Designing a minibinder against a DUF6306 domain-containing protein

The binder covered a mostly helical surface on a DUF6306 domain-containing protein from Pseudomonadota. Positively charged arginines dominated this surface, interspersed with small residues such as glycine, alanine and serine.

Target sequence: MRREPYGDVELLSLLNELLEAERAGARGLSELSRRDHPPETTALLRSLARDEGRFCAMLGRHVRRLGGTPSRATGTFYDKLLAREGLAAQMTLLDRGQSAVVRLLAEMLPRLRDPELQADLEDMHDVHVANLARTAPANREADGAPARSPGR

Starting binder, 65 residues: MSLWNYIYNRLERSGIDPDELEALVVRILDPFFDSNDDDDDEEEFDRLEDIIARVIKAWRAERRQ

A model of the two together, with the target as the first chain:
């Protein structure tokens, strides 16, 4: 059963919250990927950054299409990610951030009434769920991956 | 100014669609980081500017189709 739809102001605010989070991710993951990591980890981080970037574009288009102004702010995840020491701590923070995006999307989906937005946020949700599985500590260890960097 | 902000502002001043800025910064950074050698600062900057120019040109060509 579908829940009451969002009012316009609330919907645009939530889309901009997502946009700010994705912007922080695109920037933070791009910069993290330059650090010394195993090649598999570098490829993962760059893949995630590409996803974050394309979702920024999608969210910005919908905010404009729906009569709002896309936020230019960057969410605080960026500063928090780069302030953490060590890949394990950074991946834990990434896992938390990705999980928060998934939860927000899951809450939003039953309240959407715009078919184009619905389709795009379902895609965003599904991609984030898949990426969360790739970054979760248990799944990384279950893949039998070697140490993420030499001597660490 | 951070590398991200430099590229972001460079794209913005080149008239790139504001909605595409993050996607294009990532598209530029991938090849820039892949050519991770020990160039001096001038060589590194020239390489970055070459990548930016190529990505802007490719992006504009894609949009005209």
């Amino acid at each position: 059963m579908r829940r009451e739809p969002y009012g316009d102001v609330e919907l645009l605010s939530l889309l901009n919250e997502l946009l700010e989070a994705e912007r922080a991710g695109a920037r933070g993951l791009s910069e993290l990927s330059r650090r010394d990591h195993p090649p598999e980890t570098t490829a993962l981080l760059r893949s995630l950054a590409r996803d974050e970037g394309r979702f920024c574009a999608m969210l910005g288009r919908h905010v404009r299409r729906l009569g709002g102004t896309p936020s230019r702010a960057t969410g605080t995840f960026y500063d928090k990610l780069l302030a953490r020491e060590g890949l394990a701590a950074q991946m834990t923070l990434l896992d938390r951030g990705q999980s928060a995006v998934v939860r927000l999307l899951a809450e939003m989906l039953p309240r959407l009434r715009d078919p184009e937005l619905q389709a795009d946020l379902e895609d965003m949700h599904d991609v984030h769920v898949a990426n969360l599985a790739r970054t979760a500590p248990a799944n990384r260890e279950a893949d039998g991956a070697p140490a993420r960097s030499p001597g660490r | 100014m951070s590398l991200w902000n430099y590229i972001y502002n460079r794209l913005e001043r080149s008239g790139i669609d504001p909605d595409e800025l993050e996607a294009l910064v990532v598209r530029i950074l991938d090849p820039f980081f892949d050519s991770n050698d020990d160039d001096d600062d001038e060589e590194e900057f020239d390489r970055l500017e070459d990548i930016i120019a190529r990505v802007i040109k490719a992006w504009r060509a894609e949009r005209r189709q």

All structures and binding effects described here are computational predictions that only experiments could confirm.

At the start, the binder's second helix supplied most of the interface. Its Asp19, Glu20, Glu22, Asp30 and Asp34 formed salt bridges with target Arg64, Arg61, Arg23, Arg50 and Arg46, respectively, while its Ala23, Val26 and Phe33 added packing. In the binder's first helix, Trp4 rested against target Ala26, Arg27 and Ser30, and Glu12 paired with target Arg72.

1. Phenylalanine in place of binder Leu29 was predicted to weaken binding greatly. The leucine, in the second helix, had only grazed target Ser30, and the variant could not be placed reliably on the target. The larger, rigid ring may not have fitted there.

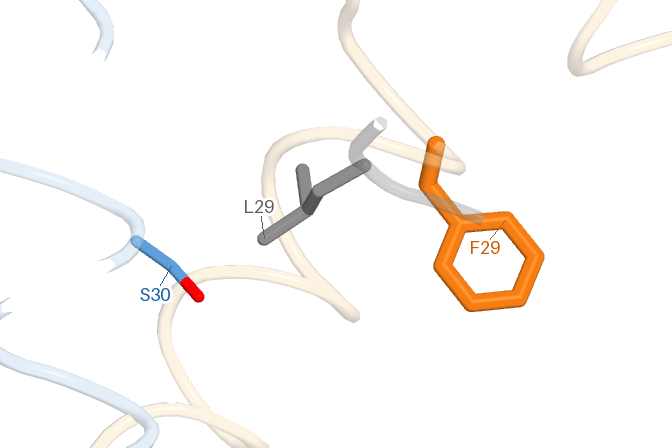
Phenylalanine in place of Leu29 near target Ser30, overlaid on the earlier pose, with the old side chain gray, the new one orange and target residues blue. Throughout, dashed lines are the polar contacts of just the one model drawn; the discussion ignores those that don't recur across predictions.

2. With glutamine in place of binder Asn5 and Asp30, and serine in place of Asp19 and Ala23, predicted affinity fell sharply. No dependable complex emerged. The original residues had hydrogen-bonded to target Arg27, paired with Arg50 and Arg64, and nestled against Gly53. Losing negative charge was a plausible cause, but no change was tested alone.

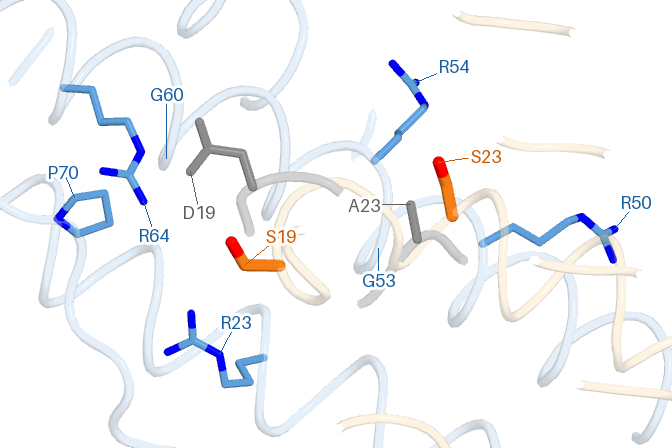
Serine in place of Asp19 and Ala23, overlaid on the earlier pose, with target Gly53, Gly60 and Arg64.

3. Valine in place of binder Asn36 was predicted to be neutral. Neither side chain made lasting contact with the target from this loop position, which probably explained the tolerance. The change was not kept.

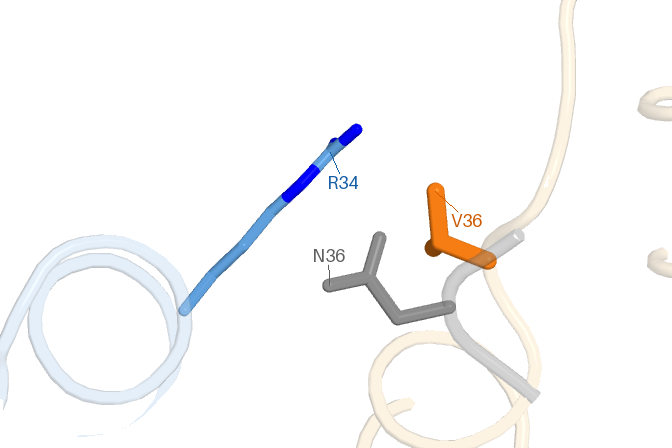
Valine in place of Asn36, with target Arg34.

4. A variant with asparagine in place of binder Asp19, lysine in place of Glu22 and Asp34, and glutamine in place of Phe32 was expected to be a much weaker binder. Its position on the target was uncertain. Phe32 had made no stable contact, but the acids had paired with target Arg64, Arg23 and Arg46, so attraction had probably given way to repulsion.

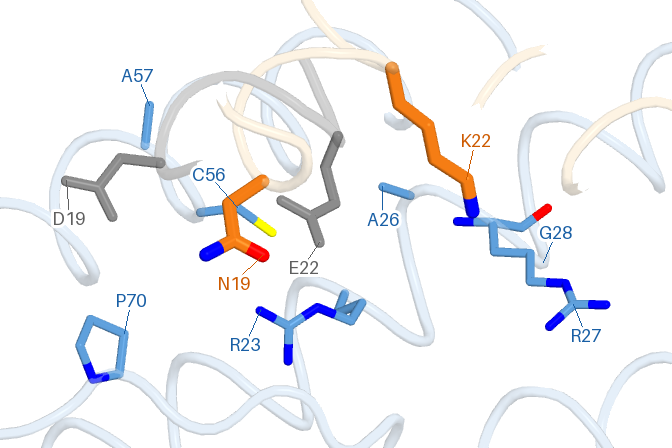
Asparagine in place of Asp19 and lysine in place of Glu22, overlaid on the earlier pose, with target Arg23, Cys56 and Ala57.

5. Lysine in place of binder Glu22, on its own, was predicted to be strongly deleterious. The glutamate had lain against target Arg23 and Cys56, forming a salt bridge with the arginine. This charge reversal alone left no reliable binding mode, presumably because lysine and arginine repel each other.

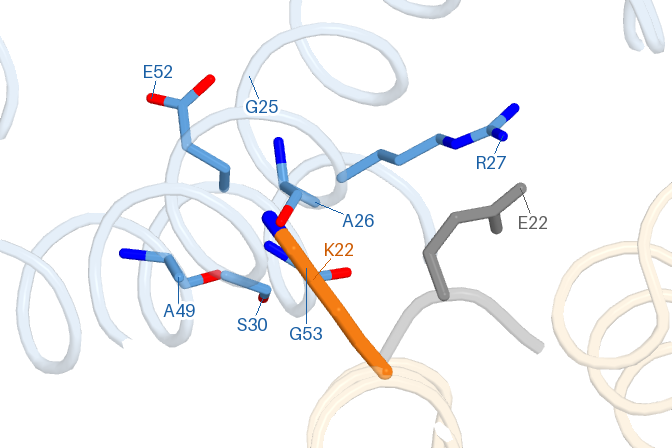
Lysine in place of Glu22, overlaid on the earlier pose, with target Ala26, Glu52 and Gly53.

6. Phenylalanine in place of binder Glu44 left predicted affinity about the same. Neither residue steadily touched the target from this site in the third helix. Elsewhere, the salt bridge between binder Glu20 and target Arg61 disappeared, suggesting that it was dispensable. The change was not carried forward.

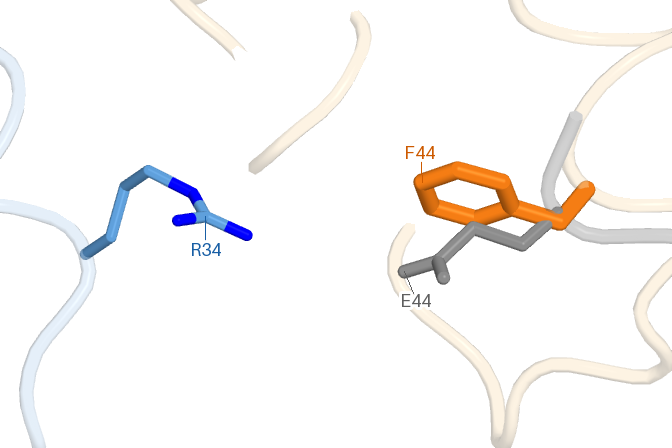
Phenylalanine in place of Glu44, with target Arg34.

7. Valine in place of binder Glu12, together with methionine in place of Pro18, was expected to reduce affinity greatly. The variant had no trustworthy bound structure. Glu12 had paired with target Arg72, whereas Pro18, early in the second helix, had only brushed target Arg64. Either the lost charge or an altered helix start could have been responsible.

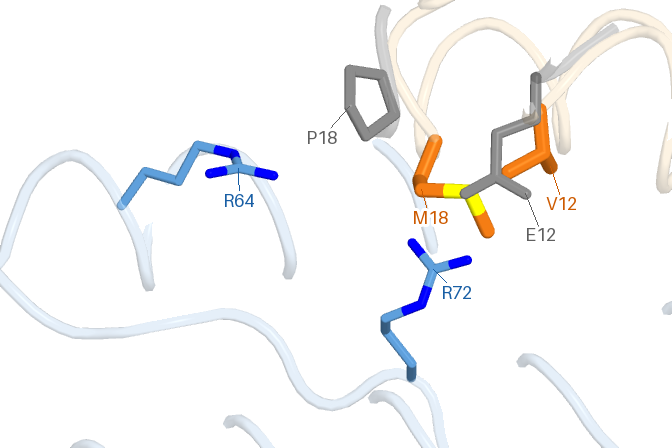
Methionine in place of Pro18 and valine in place of Glu12, with target Arg64 and Arg72.

8. With phenylalanine in place of binder Leu29, leucine in place of Asp30, arginine in place of Phe32 and glutamine in place of Phe33, predicted affinity fell steeply. No reliable complex was found. The changes removed the acid facing target Arg50 and the ring lying on target Arg34 and Arg46, although phenylalanine at position 29 had already been predicted to be damaging alone.

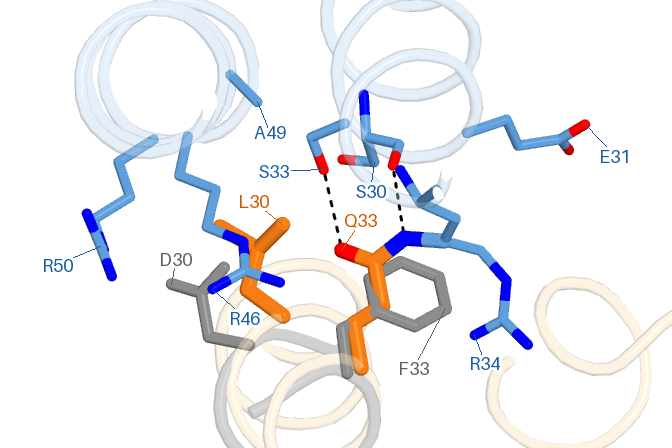
Leucine in place of Asp30 and glutamine in place of Phe33, with target Arg34, Arg46 and Arg50.

9. Asparagine in place of binder Glu20, alanine in place of Glu22, methionine in place of Phe32 and lysine in place of Glu44 were together predicted to weaken binding severely. The bound arrangement was uncertain. The acids facing target Arg61 and Arg23 were gone, and variants 5 and 6 suggested that the latter mattered more. The starting sequence remained the best design so far.

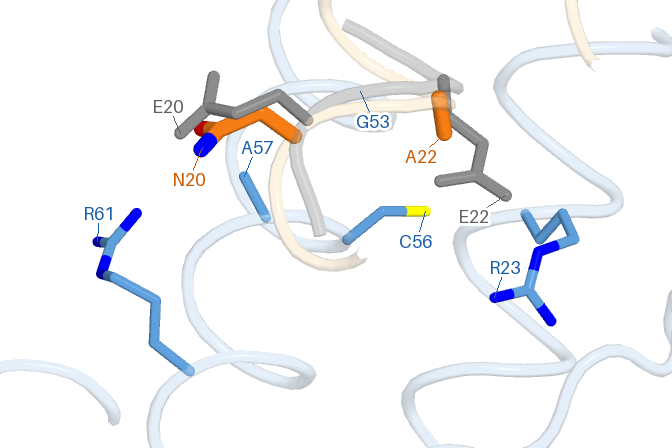
Alanine in place of Glu22 and asparagine in place of Glu20, with target Arg23, Cys56 and Arg61.

10. Glutamate in place of binder Asp30 was predicted to strengthen binding. It preserved the salt bridge to target Arg50 and also packed against target Arg46 and Arg50, probably because its extra methylene gave more reach with the same charge. Binder Asp19 gained packing against target Arg64, while binder Glu20 lost its bridge to Arg61. This became the best design so far.

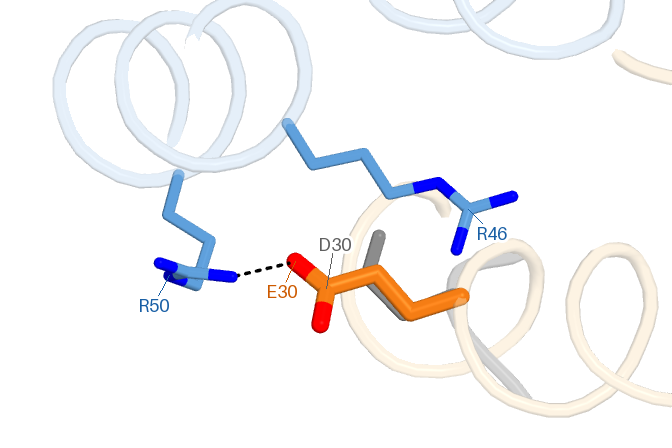
Glutamate in place of Asp30, with target Arg46 and Arg50.

11. Glutamate in place of binder Ser2, proline in place of Asp19, aspartate in place of Glu30 and isoleucine in place of Glu44 were jointly predicted to be highly deleterious. Position 2 lost its hydrogen bond to target Arg27, position 30 its packing against target Arg50, and position 44 a salt bridge to target Arg34 present in the best design so far. Proline could not pair with target Arg64. Its new backbone hydrogen bond to target Ala57, and a bridge from binder Asp17 to Arg64, apparently did not compensate.

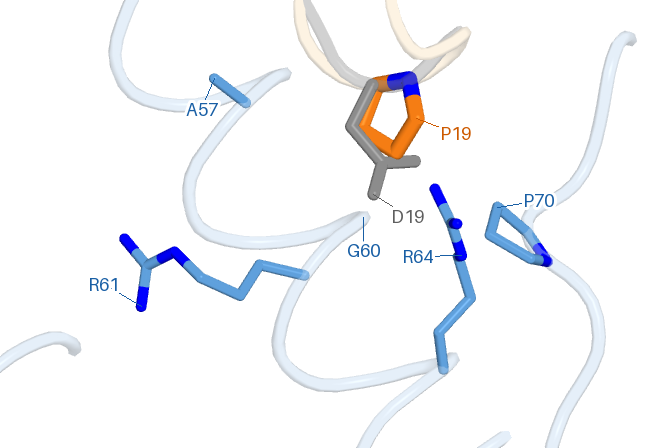
Proline in place of Asp19, with target Ala57, Gly60 and Arg64.

12. Valine in place of binder Ser2 and leucine in place of Phe32 gave what was expected to be a far weaker binder. Valine lacked the hydroxyl for a hydrogen bond to target Arg27, and leucine lost the ring's faint contact with target Arg34. These small losses did not readily explain so large an effect.

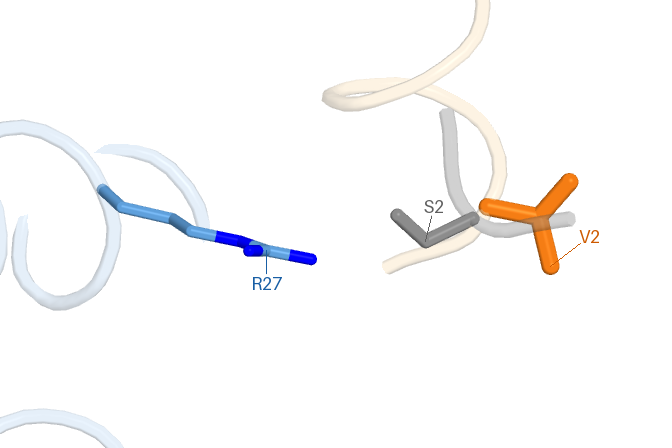
Valine in place of Ser2, with target Arg27.

13. With lysine in place of binder Glu12 and asparagine in place of Glu22, predicted affinity fell far below that of the best design so far. The variant found no convincing position on the target. A positive and a neutral side chain had replaced the partners of target Arg72 and Arg23, probably spoiling the charge match.

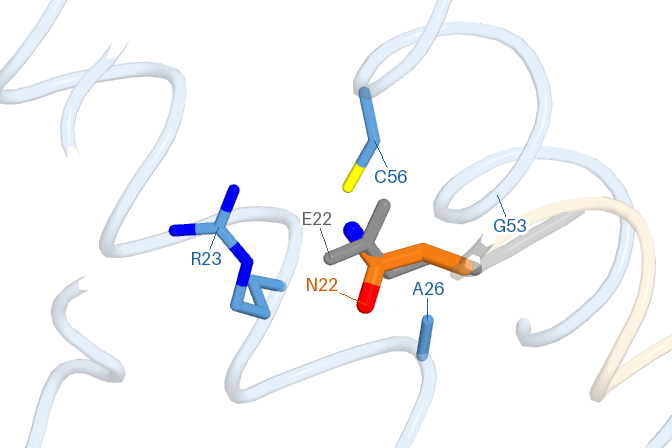
Asparagine in place of Glu22, with target Arg23 and Cys56.

14. Leucine in place of binder Asn5 and Phe33, glutamate in place of Asp19 and aspartate in place of Glu44 were expected to reduce affinity substantially. The leucines packed against target arginines, and Glu19 kept the salt bridge to target Arg64 but not the packing. Binder Asp44 no longer paired with target Arg34, and binder Ser2 and Glu30 lost contacts with target Arg27 and Arg46, respectively, although others formed elsewhere. Net charge was unchanged, suggesting that geometry also mattered.

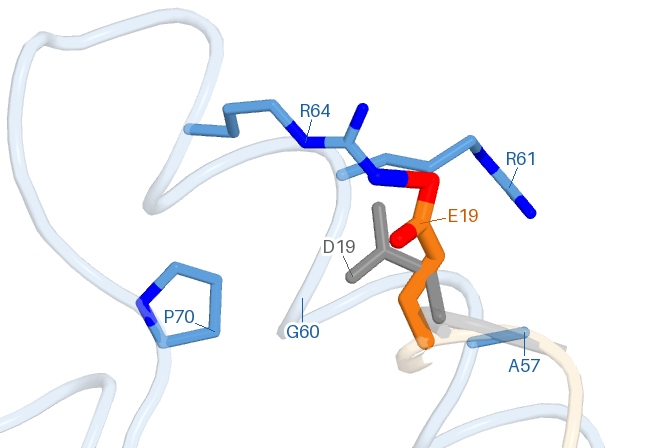
Glutamate in place of Asp19, with target Gly60, Arg61 and Arg64.

15. Arginine in place of binder Glu12, leucine in place of Glu22, histidine in place of Phe33 and aspartate in place of Glu44 were predicted to weaken binding greatly. Leu22 still lay against target Arg23, and His33 against target Arg34, but the salt bridges to target Arg72, Arg23 and Arg34 vanished. Packing seemed a poor substitute for charge pairing, though the individual effects could not be separated.

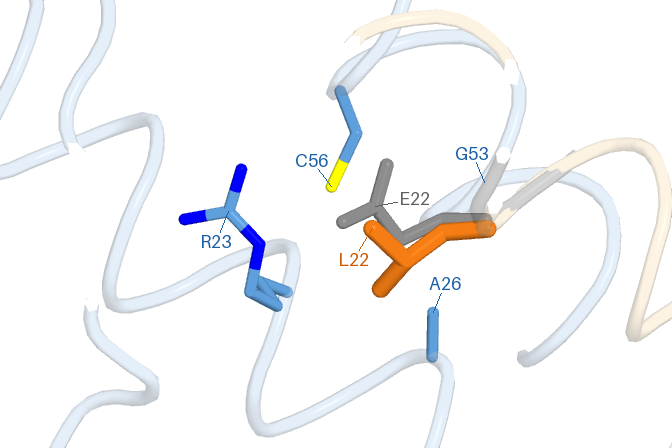
Leucine in place of Glu22, with target Arg23 and Ala26.

16. Histidine in place of binder Phe33, with glycine in place of Asp38, was predicted to be beneficial. Histidine only skimmed target Arg34 and Arg46, whereas phenylalanine had packed against Arg34, and loop position 38 made no stable contact before or after. Binder Arg27 and Leu29 gained packing against target Arg50 and Arg34, respectively. Target Arg46 gained a backbone hydrogen bond from binder Glu30 but lost its bridge to binder Asp34. The benefit may have come from this resettling of the second helix, and both changes were carried forward.

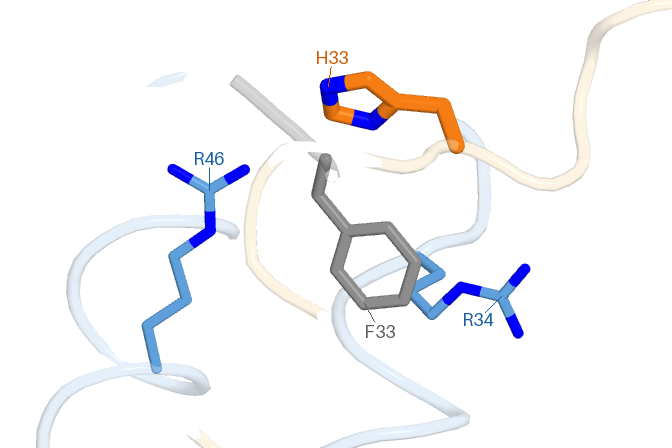
Histidine in place of Phe33, with the old binder overlaid on the new pose beside target Arg34 and Arg46.

17. With lysine in place of binder Tyr8, aspartate in place of Glu22, proline in place of Asp41 and leucine in place of Phe45, predicted affinity rose. Asp22 retained the packing against target Arg23 and Cys56 and the salt bridge to Arg23. Lys8 brought a like charge near that arginine, which tyrosine had only grazed, while positions 41 and 45 in the third helix stayed out of steady contact. Binder Glu20 and Asp34 regained their bridges to target Arg61 and Arg46, but binder Ser2, Trp4 and Arg27 lost contacts with target Arg27, Ser30 and Arg50, respectively. These mixed effects singled out no cause, and all four changes were kept.

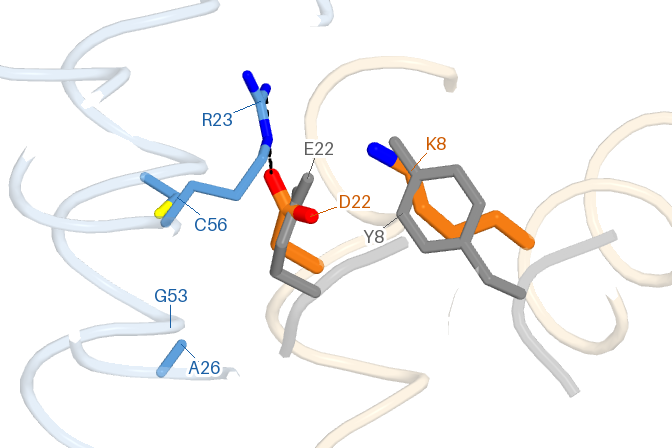
Aspartate in place of Glu22 and lysine in place of Tyr8, with target Arg23 and Cys56.

Variant 17 was the best design overall and was expected to be a much stronger binder than the starting design. It carried Lys8, Asp22, Glu30, His33, Gly38, Pro41 and Leu45, and its interface was predicted with confidence.

Final sequence: MSLWNYIKNRLERSGIDPDELDALVVRILEPFHDSNDGDDPEEELDRLEDIIARVIKAWRAERRQ

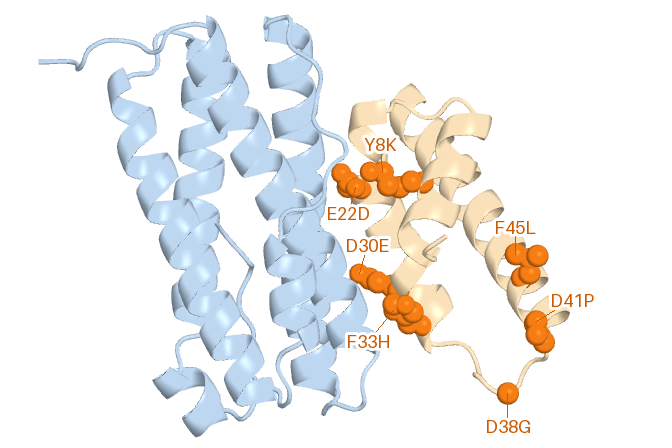
The whole final complex, with the target pale blue, the binder pale orange and side chains that differ from the start as orange spheres.

The predictions favored a binder that laid acidic side chains along the target's arginines. The clearest cases were glutamate or aspartate at binder position 22, facing target Arg23, and glutamate at position 30, reaching target Arg46 and Arg50. Binder Glu12 and Asp19, paired with target Arg72 and Arg64, also seemed worth keeping, although neither was changed alone. The bridges from binder Glu20 and Asp34 appeared less essential.

Packing came from the binder's large Trp4, its small Ala23 against target Gly53, and its Val26 against target Ala49 and Arg50, while position 33 accommodated histidine beside target Arg34. The predictions favored avoiding phenylalanine at position 29, lysine at position 22, and combinations that neutralized or reversed the main interface acids.